# A minibinder against sarcosine oxidase subunit gamma

The binder covers a largely hydrophobic surface on sarcosine oxidase subunit gamma from Rhodospirillales, where a short helix near the N terminus lies beside aromatic side chains from later in the chain. All structures and outcomes here are computed, and none has been tested experimentally.

Target sequence: MLDVSLPALRAMAHFAPLPIRSIASLASRQPVGLELPSAGKRLGNILWNGPNSWLFLDTEAAELAARIGASVTDQSDGLFSFAVTGPFAVVILKKLLPIDIERFAPDDVAITSAAHIGVRVWREGDAYILACFRSFAGALHHALAEAAEEFTSGRG

Starting binder, 91 residues: SDMVDPNSHSARKVIEFLARVAKEVGMSPEEVKKYARKFLRNSKEGKVSEATNEEWGKLMLQLYKARKKGASKKKLAALLKKILKIMKANA

Folding the sequences together gives this model.
Amino acid sequence: MLDVSLPALRAMAHFAPLPIRSIASLASRQPVGLELPSAGKRLGNILWNGPNSWLFLDTEAAELAARIGASVTDQSDGLFSFAVTGPFAVVILKKLLPIDIERFAPDDVAITSAAHIGVRVWREGDAYILACFRSFAGALHHALAEAAEEFTSGRG
Amino acid sequence: SDMVDPNSHSARKVIEFLARVAKEVGMSPEEVKKYARKFLRNSKEGKVSEATNEEWGKLMLQLYKARKKGASKKKLAALLKKILKIMKANA
Repeated sequence: MLDVSLPALRAMAHFAPLPIRSIASLASRQPVGLELPSAGKRLGNILWNGPNSWLFLDTEAAELAARIGASVTDQSDGLFSFAVTGPFAVVILKKLLPIDIERFAPDDVAITSAAHIGVRVWREGDAYILACFRSFAGALHHALAEAAEEFTSGRG
Repeated sequence: SDMVDPNSHSARKVIEFLARVAKEVGMSPEEVKKYARKFLRNSKEGKVSEATNEEWGKLMLQLYKARKKGASKKKLAALLKKILKIMKANA
């Protein structure tokens, strides 16, 4: 159950599930006929996802596989994400992520951890997207809530 | 449906933060708490525009960062006065 808040407090910071409708992963040591982003970067809907690995947002795996003639994995059911927005988003994420989130460029992508949960981090406009394996979604939600609690109080 | 986590008891904590800053800079904590409560209530009731809530949130961040960096009482008071002006106008 997602929380209920005041609009003014939501305008300070907000995080919510971001539905993943279609996402595919490509792992290939060989050229695939596409321009792919370098390590730590995104190029359009394509995110670097580790050595020789990329995630394709808003992409059907079967269609991509047919287009490039390469093995592509459907990740739509295995990943879950949250969008973190608002002027306090960076304050919250600095407490949670071991990366320099203040210097995180719009085309940056990170593979890191949040409270010992593996996450991929990228940006969509002013929002920060954190994606984890679906089985950890509840734990990630709890970690985000805990990080947000600190900036609004001295801890209960 | 999609909302900020209520576990923080954010309204009370925000009001207490503003009151704490007021005390530090020699402004009335009671006045700041009064208008913060009225502002947040009116915001909850839909009486505050989205643009105003966003401006308030940005100023809250400026105050938070300035205080963490050890800014002067004069700078903190100036930011708090801007925040109070918004809250009074929407109380």

At the start, the binder's three helices cover the target's Ala8, Leu9, Met12, Phe88, Val91 and Phe151. Every substitution is in the binder, and each variant is compared with the parent sequence, the best design up to that point.

## Polar contacts of the first and second helices

Carrying phenylalanine in place of Lys13, the binder is predicted to interact more weakly than the parent sequence. This first-helix lysine forms a salt bridge with the target's Glu149 and lies against Thr152 and Ser153. The variant has no reliable placement, perhaps because this pose depends on the charge pair.

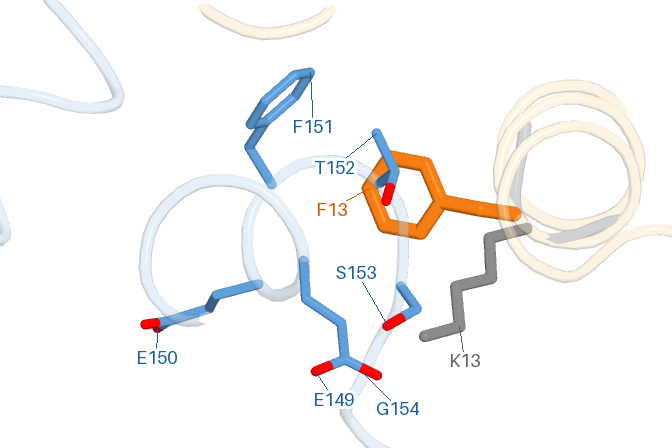
Phenylalanine (orange) in place of Lys13 (gray), overlaid on the parent pose near target Glu149, Thr152 and Ser153 (blue). Here and below, any dashes link polar atoms that lie close in one sampled model; only those that persist from model to model count as bonds in the text.

Glycine in place of Ser43 seems, in the model, to hurt binding. From the second helix, the serine hydrogen-bonds to the backbone of target Ala8. Glycine lacks the hydroxyl and tends to loosen helices, either of which could explain why no clear binding mode emerges.

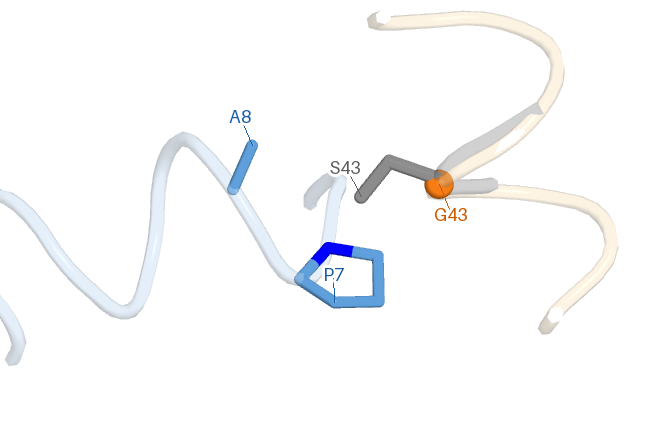
Glycine in place of Ser43, overlaid on the parent pose beside target Pro7 and Ala8.

## The third helix and the Phe88 patch

According to the model, leucine in place of Asp5, proline in place of Glu54 and phenylalanine in place of Tyr64 together decrease binding. The loop residue Asp5 sits near a like charge, target Asp3. In the third helix, Glu54 grazes target Ala11, while Tyr64 rests on Phe88, Val91 and Phe151. The pose becomes uncertain. A helix-disrupting proline is a plausible cause, though it is not tested alone.

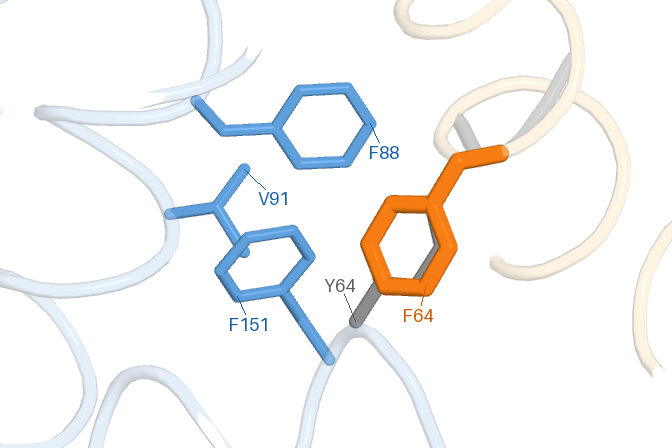
Phenylalanine in place of Tyr64, overlaid on the parent pose with target Phe88, Val91 and Phe151.

With methionine in place of Val4, leucine in place of Phe39, tryptophan in place of Gly57 and leucine in place of Tyr64, predicted binding is weaker than the parent's. Val4 has no steady contact, Phe39 in the second helix covers target Ala8, and Gly57 skims target Met12, Pro87 and Phe88. Losing aromatic rings while adding bulk at position 57 may spoil the fit, and the binder finds no dependable position.

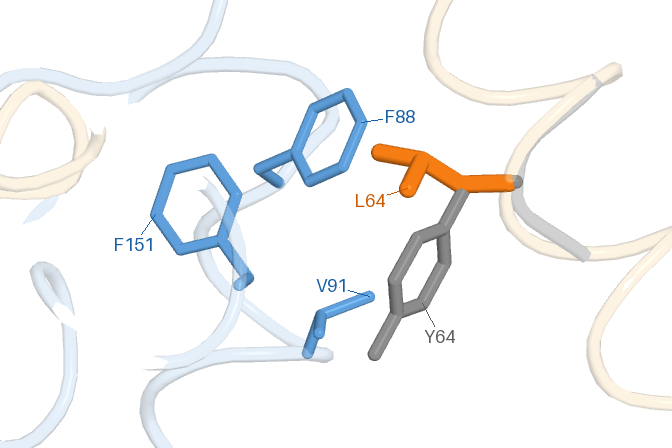
Leucine in place of Tyr64, overlaid on the parent pose with target Phe88, Val91 and Phe151.

The binder with asparagine in place of Met3, tyrosine in place of Val4, and isoleucine in place of both Leu40 and Gly57 is expected to bind less avidly. Neither loop residue holds the target steadily, and Leu40 in the second helix only brushes target Leu6, Ala8 and Leu9. The model cannot settle on a complex. Position 57 may have little room, although other changes again accompany it.

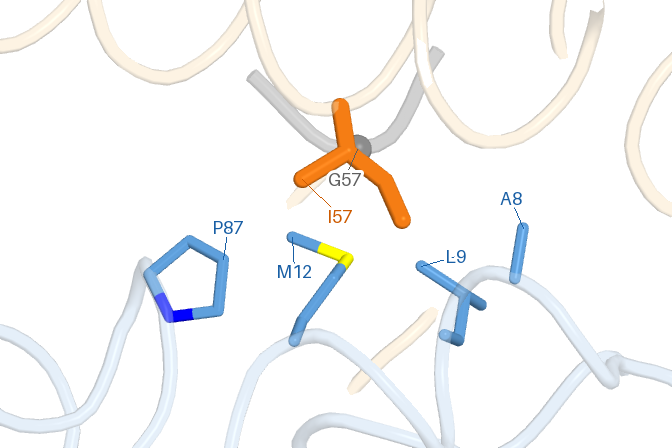
Isoleucine in place of Gly57, with target Ala8, Leu9, Met12 and Pro87.

Carrying lysine in place of Leu61, the binder forms a weaker predicted interaction. The leucine lies against target Pro87 and Phe88, which offer no partner for a charge. That mismatch may be why the placement becomes unreliable.

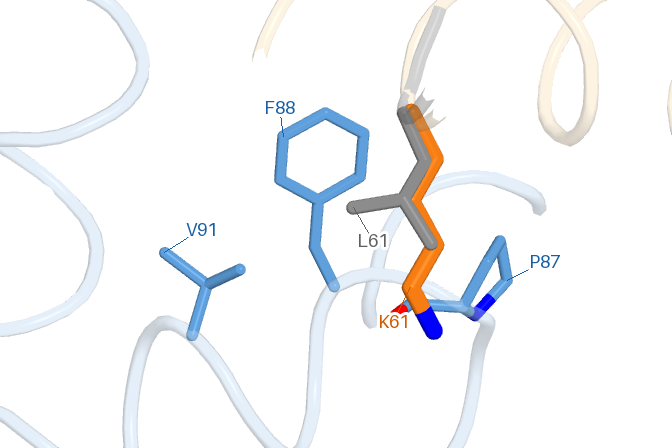
Lysine in place of Leu61, overlaid on the parent pose near target Pro87, Phe88 and Val91.

Lysine in place of Met60 appears to hurt modelled binding. The methionine nestles against target Met12 and Phe88, and the variant has no well-defined pose. Lysine is similarly long and flexible, but burying its charged tip here is probably costly.

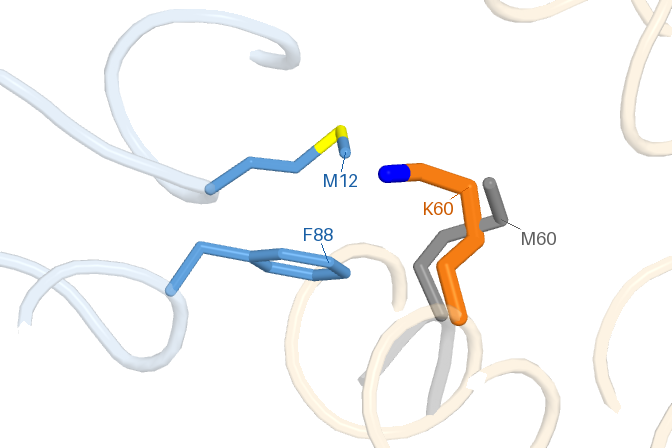
Lysine in place of Met60, overlaid on the parent pose with target Met12 and Phe88.

## The N-terminal loop and the helical face

According to the model, asparagine in place of both Asp2 and Met3, serine in place of Asn7 and isoleucine in place of His9 greatly increase binding. None of the old loop residues has a steady contact, and positions 2 and 3 still have none. Ser7, however, forms a backbone-to-backbone hydrogen bond with the target's strand residue Phe15, and Ile9 settles against target Met12, Ala13, Phe88 and Phe151. The pose shifts, with Lys13 now packing against target Glu149. Anchoring the loop on hydrophobic surface is a likely explanation, though no substitution is isolated. This variant becomes the parent sequence.

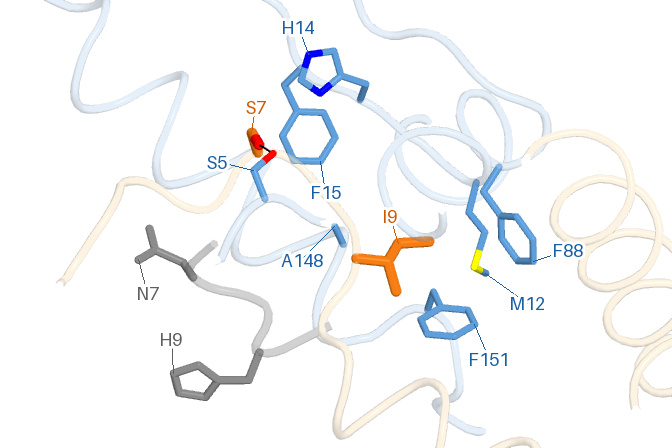
Serine in place of Asn7 and isoleucine in place of His9, with the old binder overlaid on the new pose near target Met12, Phe15, Phe88 and Phe151.

Against this parent, isoleucine in place of Val14 gives weaker predicted binding. The first-helix valine touches target Leu9, Met12 and Phe151. Isoleucine keeps Met12 and Phe151 but loses Leu9, while the binder's Phe17 gains contact with Phe151. The extra carbon may upset a close fit.

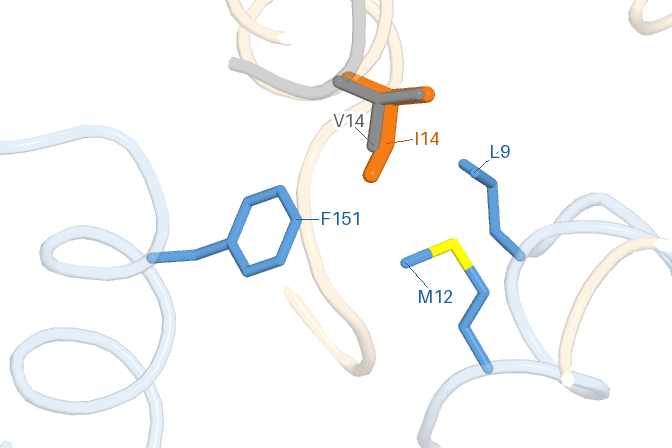
Isoleucine in place of Val14, with target Leu9, Met12 and Phe151.

The binder with valine in place of Leu61 is expected to bind far less avidly. Valine still meets target Pro87 and Phe88, and the binder's Asp5 even gains a hydrogen bond to the backbone of target Ser5, so the contacts do not explain the drop. Valine's shorter reach and poorer helix-forming tendency may contribute.

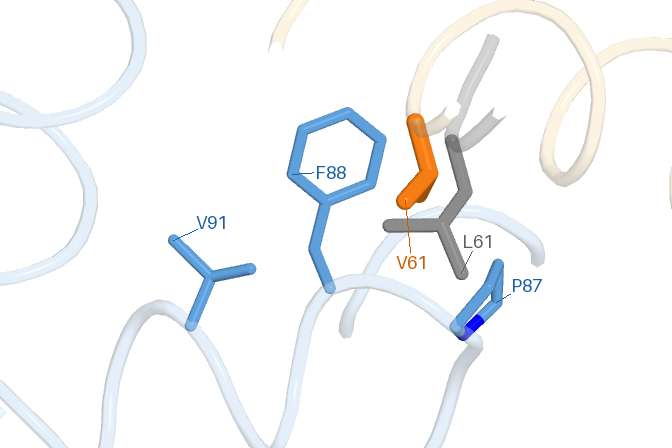
Valine in place of Leu61, with target Pro87, Phe88 and Val91.

Carrying tyrosine in place of both Phe17 and Leu40, and alanine in place of Tyr64, the binder is predicted to interact much more weakly. In the parent, Phe17 in the first helix touches target Thr152, and Leu40 touches target Leu9. Alanine cannot cover Phe88, Val91 and Phe151 as Tyr64 does, and tyrosine may crowd Leu9. Either could account for the unresolved pose.

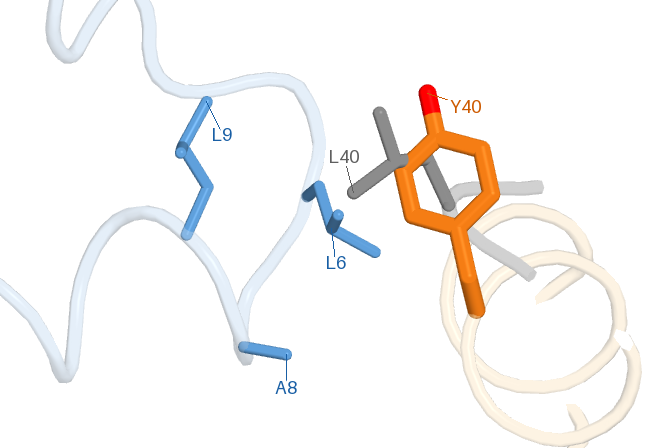
Tyrosine in place of Leu40, with target Leu6, Ala8 and Leu9.

Proline in place of Ser7, glutamate in place of Ile9, glutamine in place of Ser10 and histidine in place of Glu54 seem to hurt modelled binding badly. Ser10 and Glu54 make only glancing contacts, but Ser7 pairs with the backbone of target Phe15 and Ile9 occupies hydrophobic surface. Proline has no backbone NH and glutamate brings a charge, so the loop may lose its hold. No trustworthy pose remains.

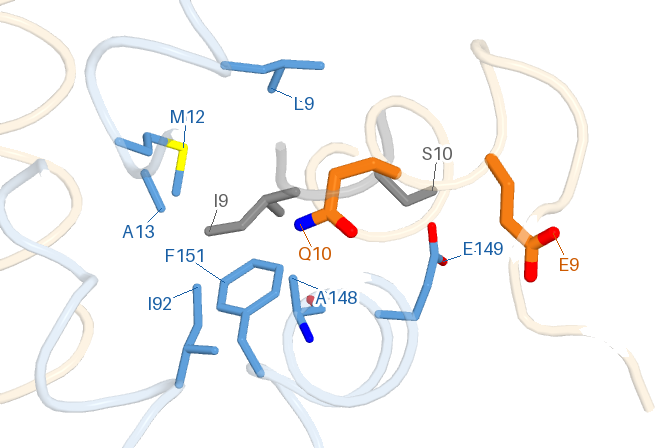
Glutamate in place of Ile9 and glutamine in place of Ser10, overlaid on the parent pose near target Met12, Ala13, Glu149 and Phe151.

In the model, aspartate in place of Ser8, alanine in place of Ser43, arginine in place of Glu54 and asparagine in place of Leu61 sharply decrease binding. The loop residue Ser8 lies against target Leu9 and Arg10, and the variant's placement is uncertain. Removing the hydroxyl that bonds to target Ala8 and putting a polar group against Phe88 both echo earlier losses, but their shares cannot be separated.

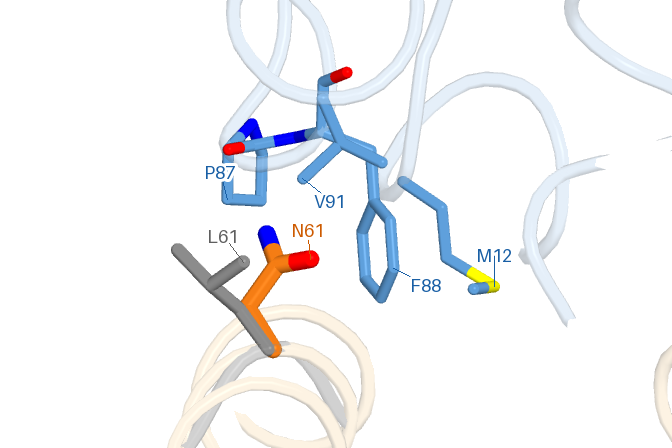
Asparagine in place of Leu61, overlaid on the parent pose near target Met12, Pro87 and Phe88.

With valine in place of Ile9, methionine in place of both Val14 and Leu40, and leucine in place of Lys44, predicted binding is far weaker. The first three positions cover the target around Leu9 and Met12, and Lys44 in the second helix lies along target Leu2 and Leu6. Although every new residue is hydrophobic, no convincing complex forms, which suggests that shape also matters.

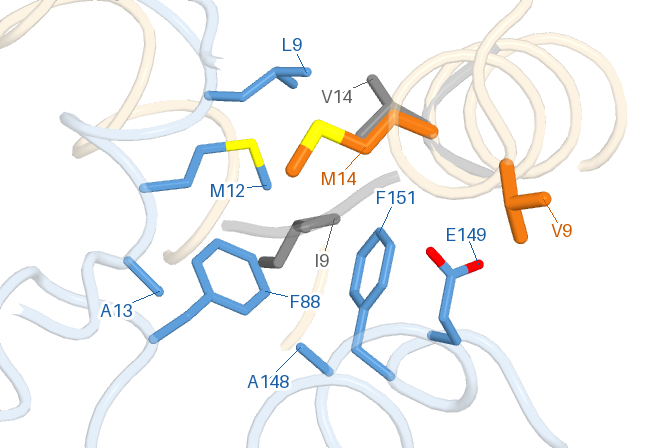
Valine in place of Ile9 and methionine in place of Val14, overlaid on the parent pose near target Leu9, Met12 and Phe151.

## Around the target's Met12 and Phe151

The binder with glutamate in place of Asp5, glycine in place of Ser8 and phenylalanine in place of Trp56 is expected to bind more avidly. Asp5 only grazes target His141, whereas Glu5 hydrogen-bonds to it through the binder's backbone. Gly8 gives up contact with target Leu9 and Arg10 and lightly touches Val4, Ala13, Phe15 and Ala148. In the third helix, Phe56 covers target Ala8 and Met12 as tryptophan does, and the binder's Val4 gains contact with target Phe80. Glycine may let the loop lie closer, but the gain belongs to the set, which is carried forward.

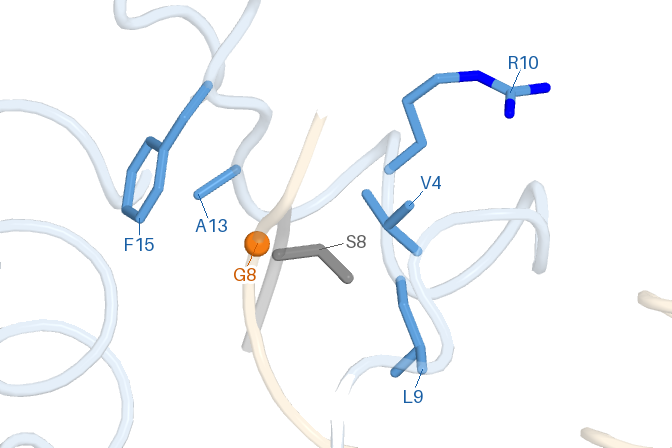
Glycine in place of Ser8, with target Val4, Leu9, Arg10, Ala13 and Phe15.

Carrying tyrosine in place of Ile9, asparagine in place of Lys13 and leucine in place of Phe56, the binder forms a much weaker predicted interaction. Ile9 is now enclosed by target Met12, Ala13, Phe88, Ile92 and Phe151, where tyrosine may not fit. The other changes shorten the side chain against target Glu149 and remove the ring over Ala8 and Met12. The pose is too uncertain to single out a cause.

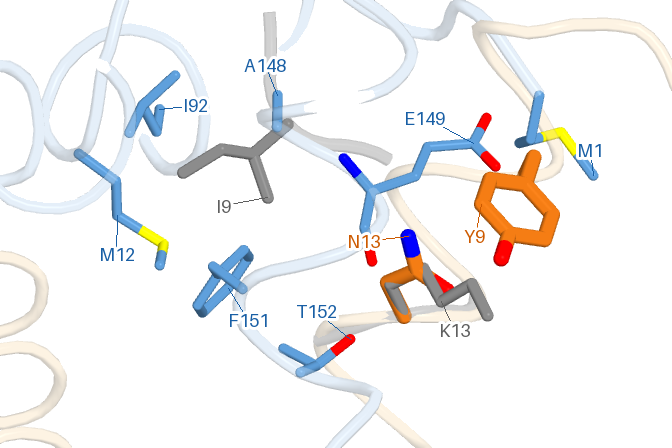
Tyrosine in place of Ile9 and asparagine in place of Lys13, overlaid on the parent pose near target Met12, Ile92, Glu149 and Phe151.

Phenylalanine in place of Lys13, tried on the current parent, seems to help modelled binding. Here the lysine merely rests against target Glu149, while the ring lies on Glu150 and Phe151. The binder's Ser10 gains a backbone-to-backbone hydrogen bond with Phe151, Ser7 packs against target Phe15, and Pro6 moves from target Pro17 to Ala16. Ser7 loses a hydrogen bond to target His141, and Ile9 loses contact with Phe88. The same substitution is unfavorable in the starting design, so the likely difference is context: the pose has shifted and there is no longer a salt bridge to lose. The variant becomes the parent sequence.

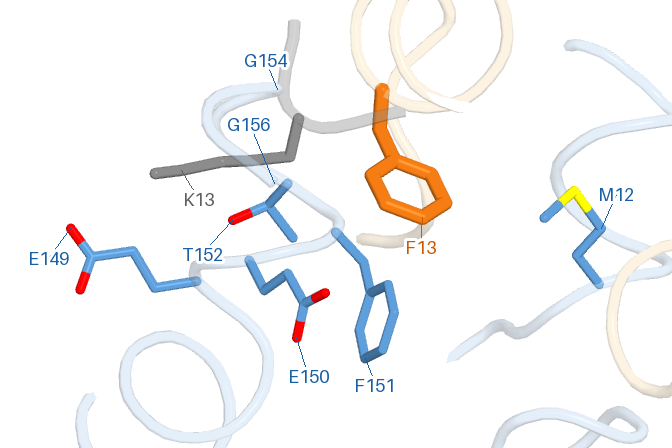
Phenylalanine in place of Lys13, with target Glu149, Glu150, Phe151 and Thr152.

According to the model, leucine in place of Lys44, tryptophan in place of Phe56 and asparagine in place of Tyr64 greatly decrease binding, leaving no reliable pose. Lys44 touches target Leu6, and Phe56 covers Ala8 and Met12. Tyr64 spans target Phe88, Val91, Glu150 and Phe151 and hydrogen-bonds to Glu150. Since earlier parents accommodate Trp56, losing the tyrosine or the lysine is the likelier cause.

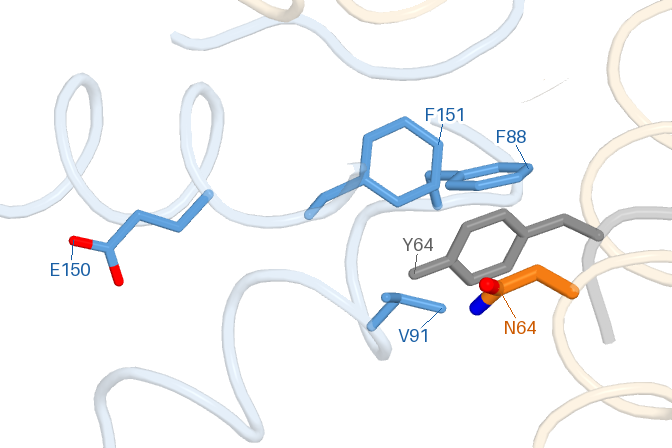
Asparagine in place of Tyr64, overlaid on the parent pose with target Phe88, Val91, Glu150 and Phe151.

## The complete interface

The best design carries Asn2, Asn3, Glu5, Ser7, Gly8, Ile9, Phe13 and Phe56. It has a confidently modelled interface and is predicted to bind far better than the starting design.

Final binder: SNNVEPSGISARFVIEFLARVAKEVGMSPEEVKKYARKFLRNSKEGKVSEATNEEFGKLMLQLYKARKKGASKKKLAALLKKILKIMKANA

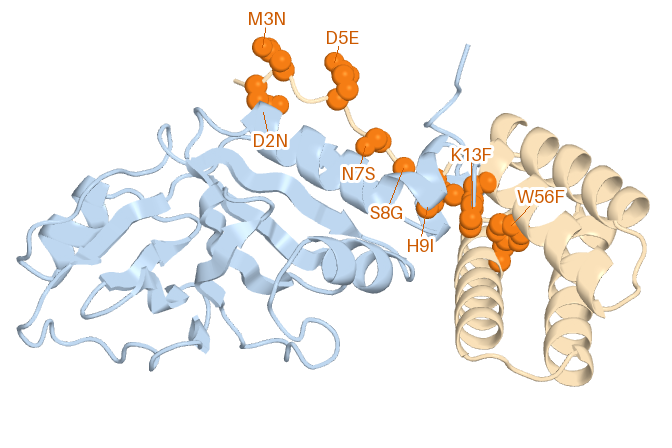
The final complex, with the target pale blue, the binder pale orange and side chains that differ from the start as orange spheres.

The predictions favor a closely fitted hydrophobic face over the target's Leu9, Met12, Phe88 and Phe151. On the binder, that means valine at 14, methionine at 60 and leucine at 61, with Ser43 bonding to the backbone of target Ala8. An aromatic ring at 56 and tyrosine at 64 also appear suitable, though both are changed only alongside other positions.

They also favor an engaged N-terminal loop, with isoleucine at 9 and backbone hydrogen bonds from Glu5, Ser7 and Ser10 to target His141, Phe15 and Phe151 respectively. With that loop in place, position 13 prefers phenylalanine, whereas in the starting pose it prefers lysine.

The changes to avoid, on these predictions, are positive charge at 60 or 61, loss of the Ser43 hydroxyl, and even modest resizing at 14 or 61. Bulk at 57 and substitutions at 40 or away from Ile9 look risky too, on the less direct evidence of combined changes.